A valine on a helix of BH1746, a protein from Bacillaceae, sat in the middle of the site discussed here, with hydrophobic neighbours on one side and charged residues on the other. The design facing this target was a 68-residue, three-helix minibinder. All structures were modelled, and every statement about binding is a prediction drawn from those models, not a measurement.

Target sequence: MKLIATDMDGTLLNDERKISKENAEAIKAAQQDGIHVVVATGRDFKEASMPLKEAGLTCPILCVNGAEERSANGELIHAVSLAKNEALTILDILTAADVYFEVYTNRGAFTDDYEKGLEIVIDVLQSAGSDDSYEKMREIAKHRFESGAVQLTEDYTKLIDSTAVYKFLAFSRDETKRQAAKDDLEKKDVFSVSASASDNLEITHWQAQKGIALRRLAERLGINSDDVMAIGDNLNDVSMLKYAGTAVAMENGEAEVKQLADFVTASNEDNGVAKAINKWLK

Starting binder: RKSIRYMSNKEKRDYMYSFVEEVFEDKRNGESEKVAKGKIDFMLEYLIDENLLDAAYIVQDAVQEFSQ

Co-folded model of the target and the binder:
Amino acid sequence: MKLIATDMDGTLLNDERKISKENAEAIKAAQQDGIHVVVATGRDFKEASMPLKEAGLTCPILCVNGAEERSANGELIHAVSLAKNEALTILDILTAADVYFEVYTNRGAFTDDYEKGLEIVIDVLQSAGSDDSYEKMREIAKHRFESGAVQLTEDYTKLIDSTAVYKFLAFSRDETKRQAAKDDLEKKDVFSVSASASDNLEITHWQAQKGIALRRLAERLGINSDDVMAIGDNLNDVSMLKYAGTAVAMENGEAEVKQLADFVTASNEDNGVAKAINKWLK
Amino acid sequence: RKSIRYMSNKEKRDYMYSFVEEVFEDKRNGESEKVAKGKIDFMLEYLIDENLLDAAYIVQDAVQEFSQ
């Protein structure tokens, strides 16, 4: 075995969001034996690096679900954001479908439609049965803009040209509009299109996956997948578990993840990562 | 517990559905409609304040499903 990839939340981190002494010691021992250890996480680099620093660990990080690779020293190695022409294509498709959307960038989230931005928040509050007055719901909606959680842009083309675009989030109650947009986006065969709820779409670069980023790292190191162990707990770990020659699920993990894995280690509260590493090395 | 922000879409859906299911179960066990709506409102306002609008829409889906 030459490479170990571990998820963070629900895997390397305990419920206090810290790396245990046992997990840290197992990682350091593997590194001392010449084994590469990489963290693969949905966290951005800043949030991923903090628990590692606190535990005295230096590891490469596949952050933002594989959209960004950082070296052990924090240097940017690879990034997968939507290319400008790809972002413009998504913009055109969503605009043509008449679907409200927000563009997520390295400078934050943007929309050009303040009124609709208020309406979608009020709509979700009302549809979920909120007893808040209309004026309170309106104040909640305005707070997103006032706090800067979503920002206004007058020109999407300038925004896309001047930023790194990570994703679009689209919202519409109109199933016909959502399906038309989804069909057009999927025909391009270069986007990942998903939904967490019936009324939304999320559009990202297809290469922003933990398994794709792990394969790229392993290939750059000259490491075959047979010599890779991956440890995870949830569905965003499935791509790296399928890639790795040894797939390990956490005891606290999803049933589907456990069924995919070669074995199940202890929970994130019981040093499961350390136990998996120690089992593999013996 | 794992931060909602870092949950996958399925994790968010499962988490929010479990939350709403508990609210409806508590209501079936005698908790008032007012308290049940208060719990939903608190979660929605939290999610909106955290810029987790996708999760807020999952709560909406769950409320509609468990209301049937």

That valine was target Val124, initially covered by Ala56, Tyr57 and Gln60 of binder helix 3. From helix 2, binder Leu44 and Ile48 lay against the adjoining hydrophobic patch around target Leu125. The binder's N-terminal loop and helix 1 reached a more polar region that included target Glu47 and Asn234. Each variant was made from, and compared with, the best design so far, called the parent.

Ile48→Phe with Asp49→Asn, both in helix 2, raised computed binding. Phe48 kept the isoleucine's contacts with target Val121, Leu125, Ile140 and Arg144, reached Val124, and hydrogen-bonded through its backbone to Arg144. Position 49 lost its charge but stayed peripheral, near target His143. The ring may have filled the patch more fully, though neither mutation was tested alone. Both were carried forward.

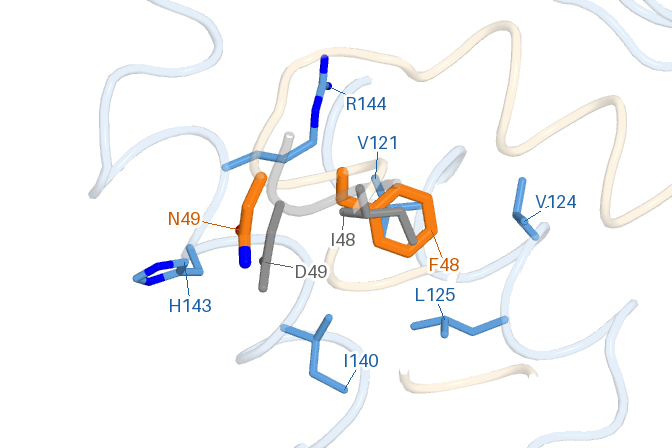
Ile48→Phe and Asp49→Asn near target Val124, Leu125, His143 and Arg144, with old side chains in gray, new ones in orange and target residues in blue. Dashes in these pictures mark polar contacts in a single prediction; some don't hold up in repeat predictions, and the text doesn't count them.

In helix 3, Ile58→Leu with Gln60→Phe was predicted to bind worse. In the parent, Ile58 rested on target Ser196 and Ala197, while Gln60 hydrogen-bonded to target Arg173 and Asp199. A phenylalanine side chain cannot make those bonds, but the variant could not be placed reliably, so that explanation remained a guess.

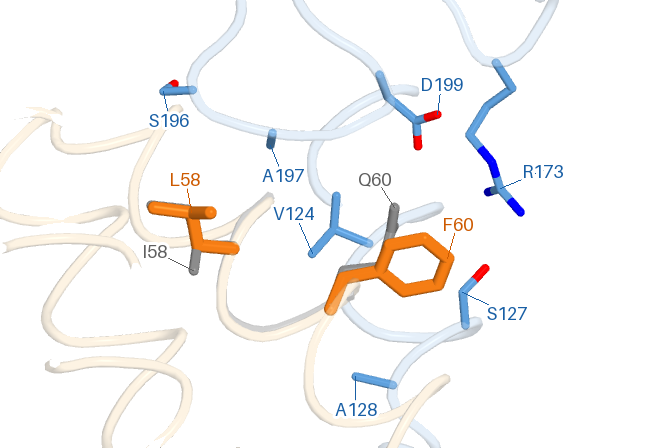
Ile58→Leu and Gln60→Phe with target Val124, Arg173, Ser196 and Asp199.

Ser3→Pro in the N-terminal loop and Gln60→Arg together sent computed binding up sharply. Pro3 settled against target Arg17, which the serine had only grazed. Arg60 formed a salt bridge with target Asp199 and a hydrogen bond to Ser127, despite lying near the positive Arg173. Either the new ion pair or a stiffer, better-seated loop could have contributed, and this variant became the parent.

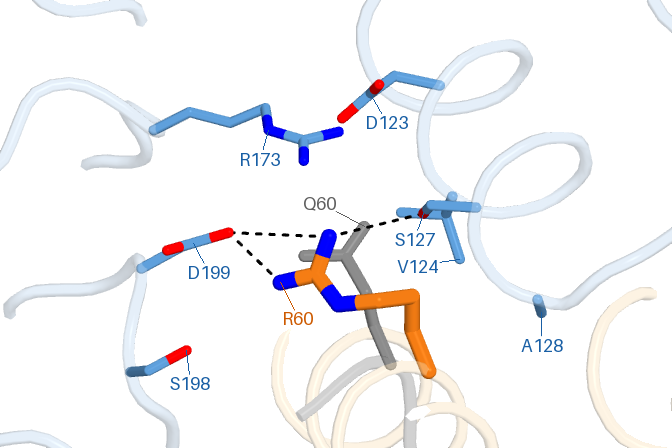
Gln60→Arg among target Ser127, Arg173 and Asp199.

Asn51→Gly, in the loop between helices 2 and 3, was favored by the calculation. The asparagine had hydrogen-bonded to target Tyr104 and the Ala149 backbone, whereas glycine hardly reached either. Lost contacts did not explain a gain; perhaps glycine's backbone freedom and small size eased a tight turn. The mutation was kept.

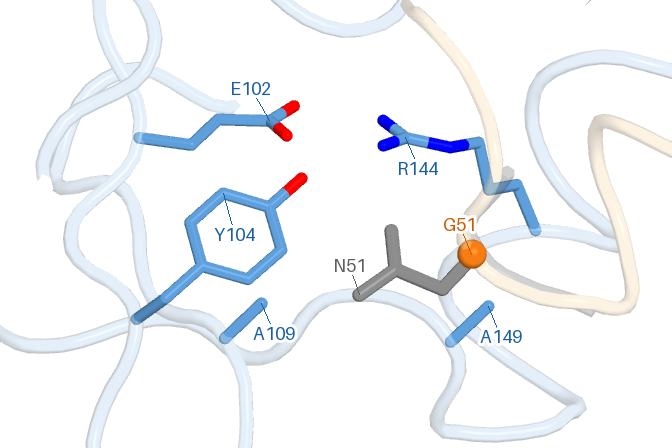
Asn51→Gly beside target Tyr104, Arg144 and Ala149.

With Asn9→Thr in helix 1 and Phe48→Trp, computed binding dropped steeply. Thr9 lay against target Ser196 just as the asparagine had. Trp48 traded target Ile140 for Arg144, and binder Leu44 lost its contact with target Leu125, suggesting that the larger ring disturbed the neighbouring packing.

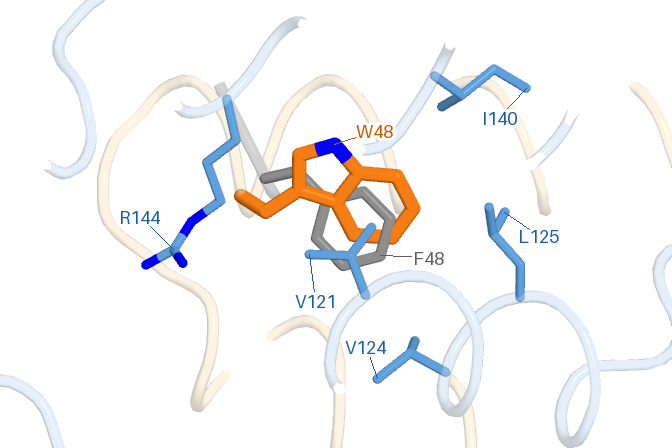
Phe48→Trp with target Val121, Val124, Leu125, Ile140 and Arg144.

The calculation strongly disfavored Leu44→Ser combined with Arg60→Ile. The parent's Leu44 covered target Val124 and Leu125, and its Arg60 paired with target Asp199. The variant put a small polar group where a hydrophobic one had been, and a hydrocarbon in place of a charge. Either could have been costly, but no dependable model of the complex emerged.

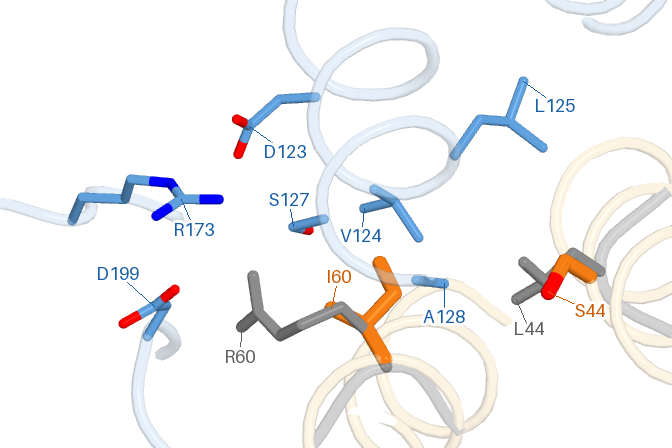
Leu44→Ser and Arg60→Ile laid onto the parent's pose, near target Val124, Leu125 and Asp199.

Leu53→Val, in helix 3, lowered computed binding. Valine still touched target Arg144 and Phe171 but no longer reached Ile120, and binder Phe48 lost contact with target Ile140. Both side chains are hydrophobic, so leucine's extra reach was probably what mattered.

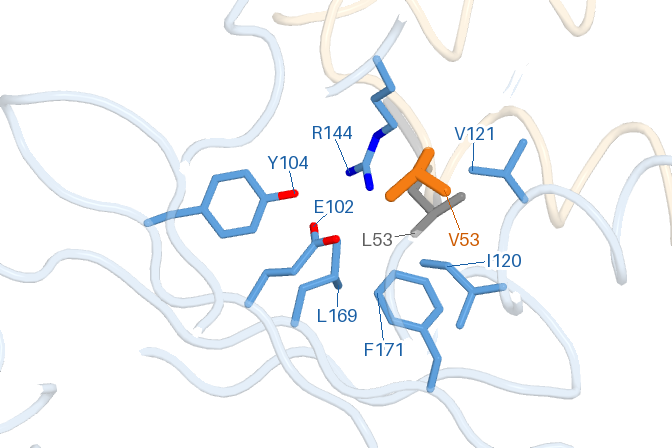
Leu53→Val among target Ile120, Arg144 and Phe171.

A variant carrying Ile40→Arg in helix 2 and Arg60→Met was expected to bind worse. Ile40 had only brushed target Ala128, while Arg40 hydrogen-bonded to the backbone of Ala128 and Gly129. Met60 stayed against target Val124 and Ser127 but gave up the Asp199 salt bridge and the Ser127 hydrogen bond. The new bonds apparently did not compensate, although the two effects were not separated.

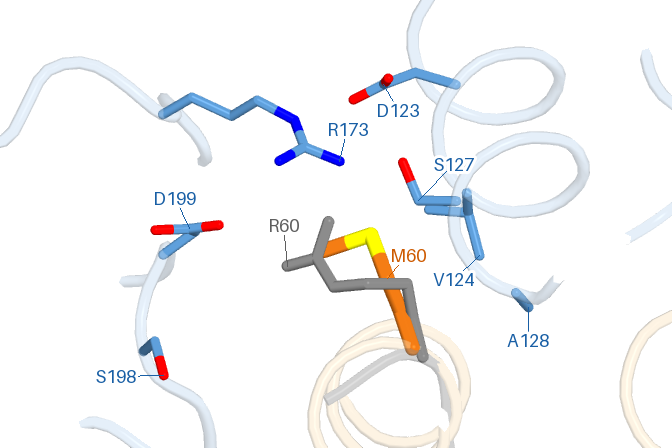
Arg60→Met with target Val124, Ser127, Arg173 and Asp199.

Computed binding went down with Ile58→Trp. Where isoleucine had touched target Ser196, tryptophan also reached Ala197 and hydrogen-bonded to the Ser196 backbone. However, binder Asn9 came away from that serine, and binder Arg1 lost its backbone bond to target Arg17. The bulky ring may have gained its contacts at the expense of others.

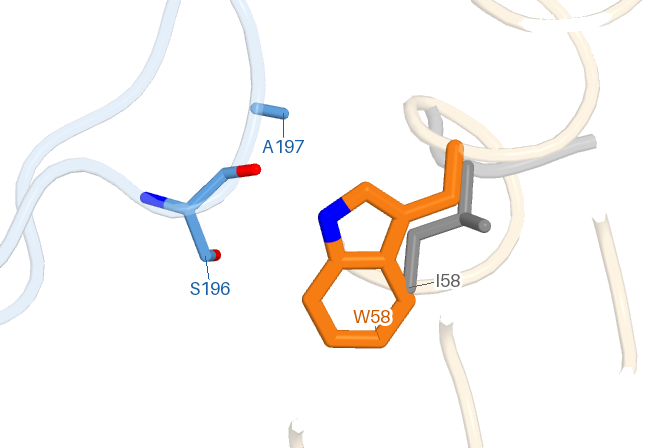
Ile58→Trp beside target Ser196 and Ala197.

Phe48→Trp on its own was predicted to bind far worse. The indole retained all of phenylalanine's partners and added target Arg144, yet binder Leu44 again lost target Leu125. This mutation was therefore enough for a large penalty without Asn9→Thr, plausibly because it crowded a patch that positions 44 and 48 had to share.

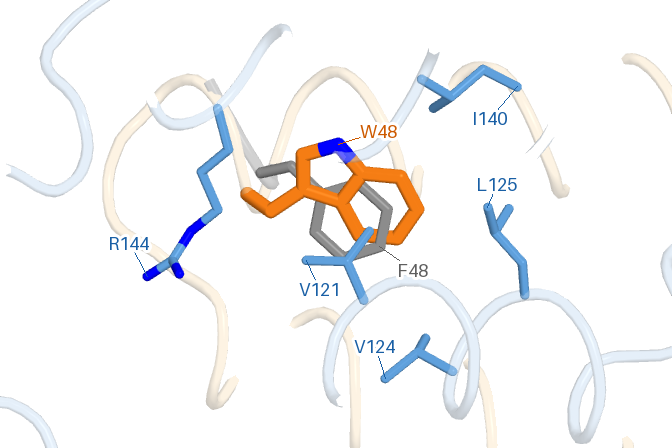
Phe48→Trp against target Val121, Val124, Leu125, Ile140 and Arg144.

Pairing Pro3→Gln with Asn49→Leu caused a large fall in computed binding. Position 3 left target Arg17 and hydrogen-bonded to Glu47, while binder Tyr6 lost its own bond to that glutamate. Leu49 leaned on target His143, which the asparagine had only skimmed. The rearranged loop was a reasonable suspect, but the leucine could not be cleared.

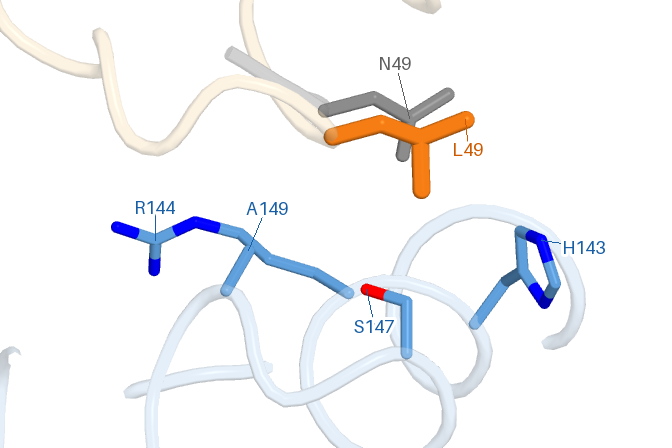
Asn49→Leu near target His143, Arg144, Ser147 and Ala149.

Arg1→Met with Phe48→Ile left computed binding about the same. Residue 1 bonded to target Arg17 through its backbone, which methionine did too. Ile48 lost target Val124 and picked up Arg144, while binder Ala56 regained Val124 and binder Tyr57 formed hydrogen bonds to target Asp123 and the Ile120 backbone. An aromatic ring at 48 thus seemed dispensable, a reason not to credit the earlier gain to phenylalanine alone. The parent was retained.

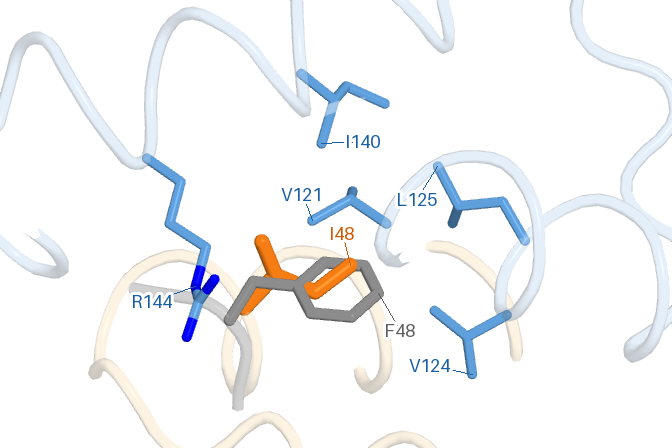
Phe48→Ile with target Val121, Val124, Leu125, Ile140 and Arg144.

Arg1→Gln plus Tyr57→Arg was disfavored by the calculation. Gln1 kept the backbone bond to target Arg17 and added one to Asp15. Arg57 preserved tyrosine's contacts with target Val124, Phe171 and Asp199, and gained salt bridges to Asp123 and Asp199. These contacts did not account for the result, though stripping water from a charge placed near binder Arg60 may have been expensive.

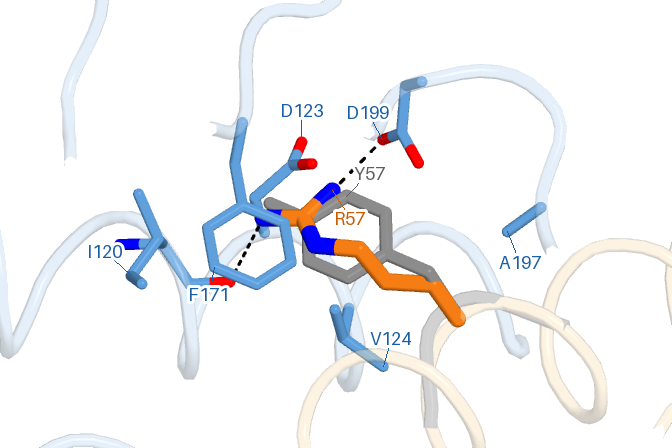
Tyr57→Arg among target Asp123, Val124, Phe171 and Asp199.

Gly51→Ile drove computed binding far down. Isoleucine pressed against target Tyr104 and Ala149, where glycine had made only glancing contact. Since glycine had also outperformed asparagine, the likeliest reading was that this turn needed flexibility or room, and a β-branched residue offers little of either.

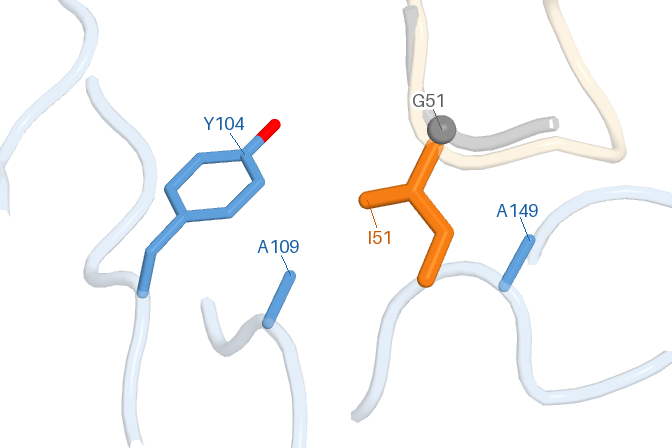
Gly51→Ile beside target Tyr104, Ala109 and Ala149.

In the N-terminal loop, Tyr6→Trp was predicted to bind worse. Like tyrosine, tryptophan lay on target Gly42, Arg43 and Glu47 and hydrogen-bonded to the glutamate, and it also touched Asp44. No lost contact pointed to a cause.

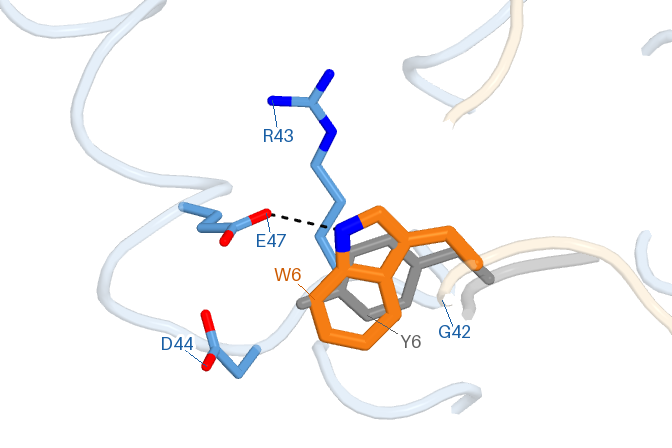
Tyr6→Trp with target Gly42, Arg43, Asp44 and Glu47.

Computed binding went up with Tyr57→His. The smaller ring kept the contacts with target Val124, Phe171 and Asp199 and added a hydrogen bond to Asp199. Nearby, binder Arg60 exchanged its hydrogen bond to target Ser127 for a salt bridge with Asp123, and binder Ile58 regained target Ala197. A compact polar ring seemed to suit this border between hydrophobic and acidic surface, and the mutation was kept.

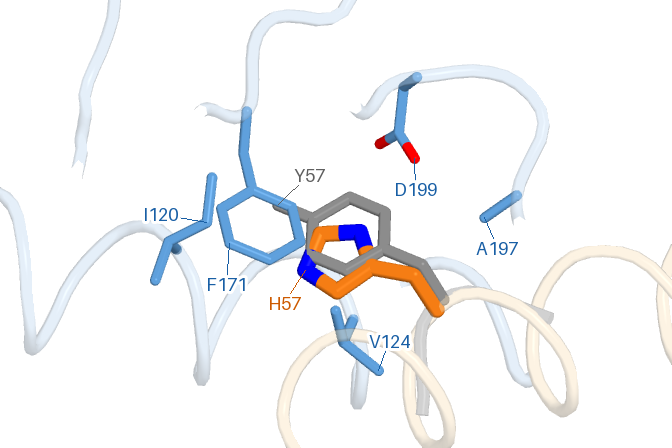
Tyr57→His among target Val124, Phe171, Ala197 and Asp199.

That variant was the best design overall. It carried Ser3→Pro, Ile48→Phe, Asp49→Asn, Asn51→Gly, Tyr57→His and Gln60→Arg, and was predicted to bind far better than the starting binder, with a confidently modelled interface.

Final binder: RKPIRYMSNKEKRDYMYSFVEEVFEDKRNGESEKVAKGKIDFMLEYLFNEGLLDAAHIVRDAVQEFSQ

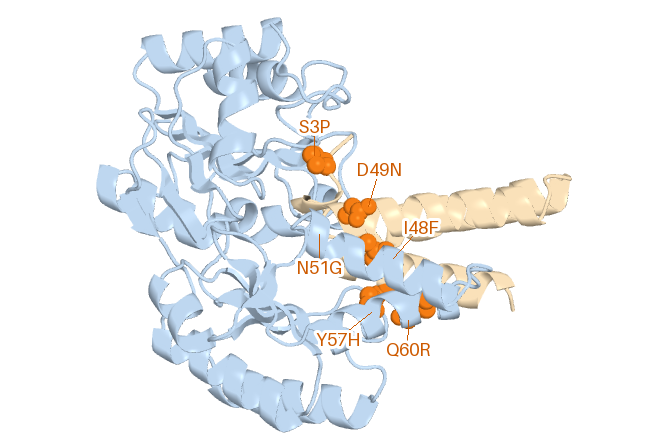
The whole final complex, with the target in pale blue, the binder in pale orange and side chains that differ from the start as orange spheres.

For this target, the predictions favored well-sized hydrophobic side chains over the surface formed by its Ile120, Val121, Val124, Leu125, Ile140 and Phe171. On the binder, that meant leucine at 44, phenylalanine or isoleucine at 48, and leucine rather than valine at 53, with glycine at 51 in the connecting turn. Facing target Asp123 and Asp199, they favored histidine at 57 and arginine at 60. In the binder's N-terminal loop, they favored Pro3 against target Arg17 and Tyr6 against target Glu47. The evidence for positions 3, 44 and 60 was less direct, because each changed only alongside another mutation.

The calculation disfavored tryptophan at binder positions 6, 48 and 58, isoleucine at 51, the variant with arginine at 57, and every variant with a hydrophobic residue at 60. Several of these added contacts and still lowered computed binding, so the predictions favored side chains that fitted the available space and left their neighbours' packing intact over those that merely touched more of the target.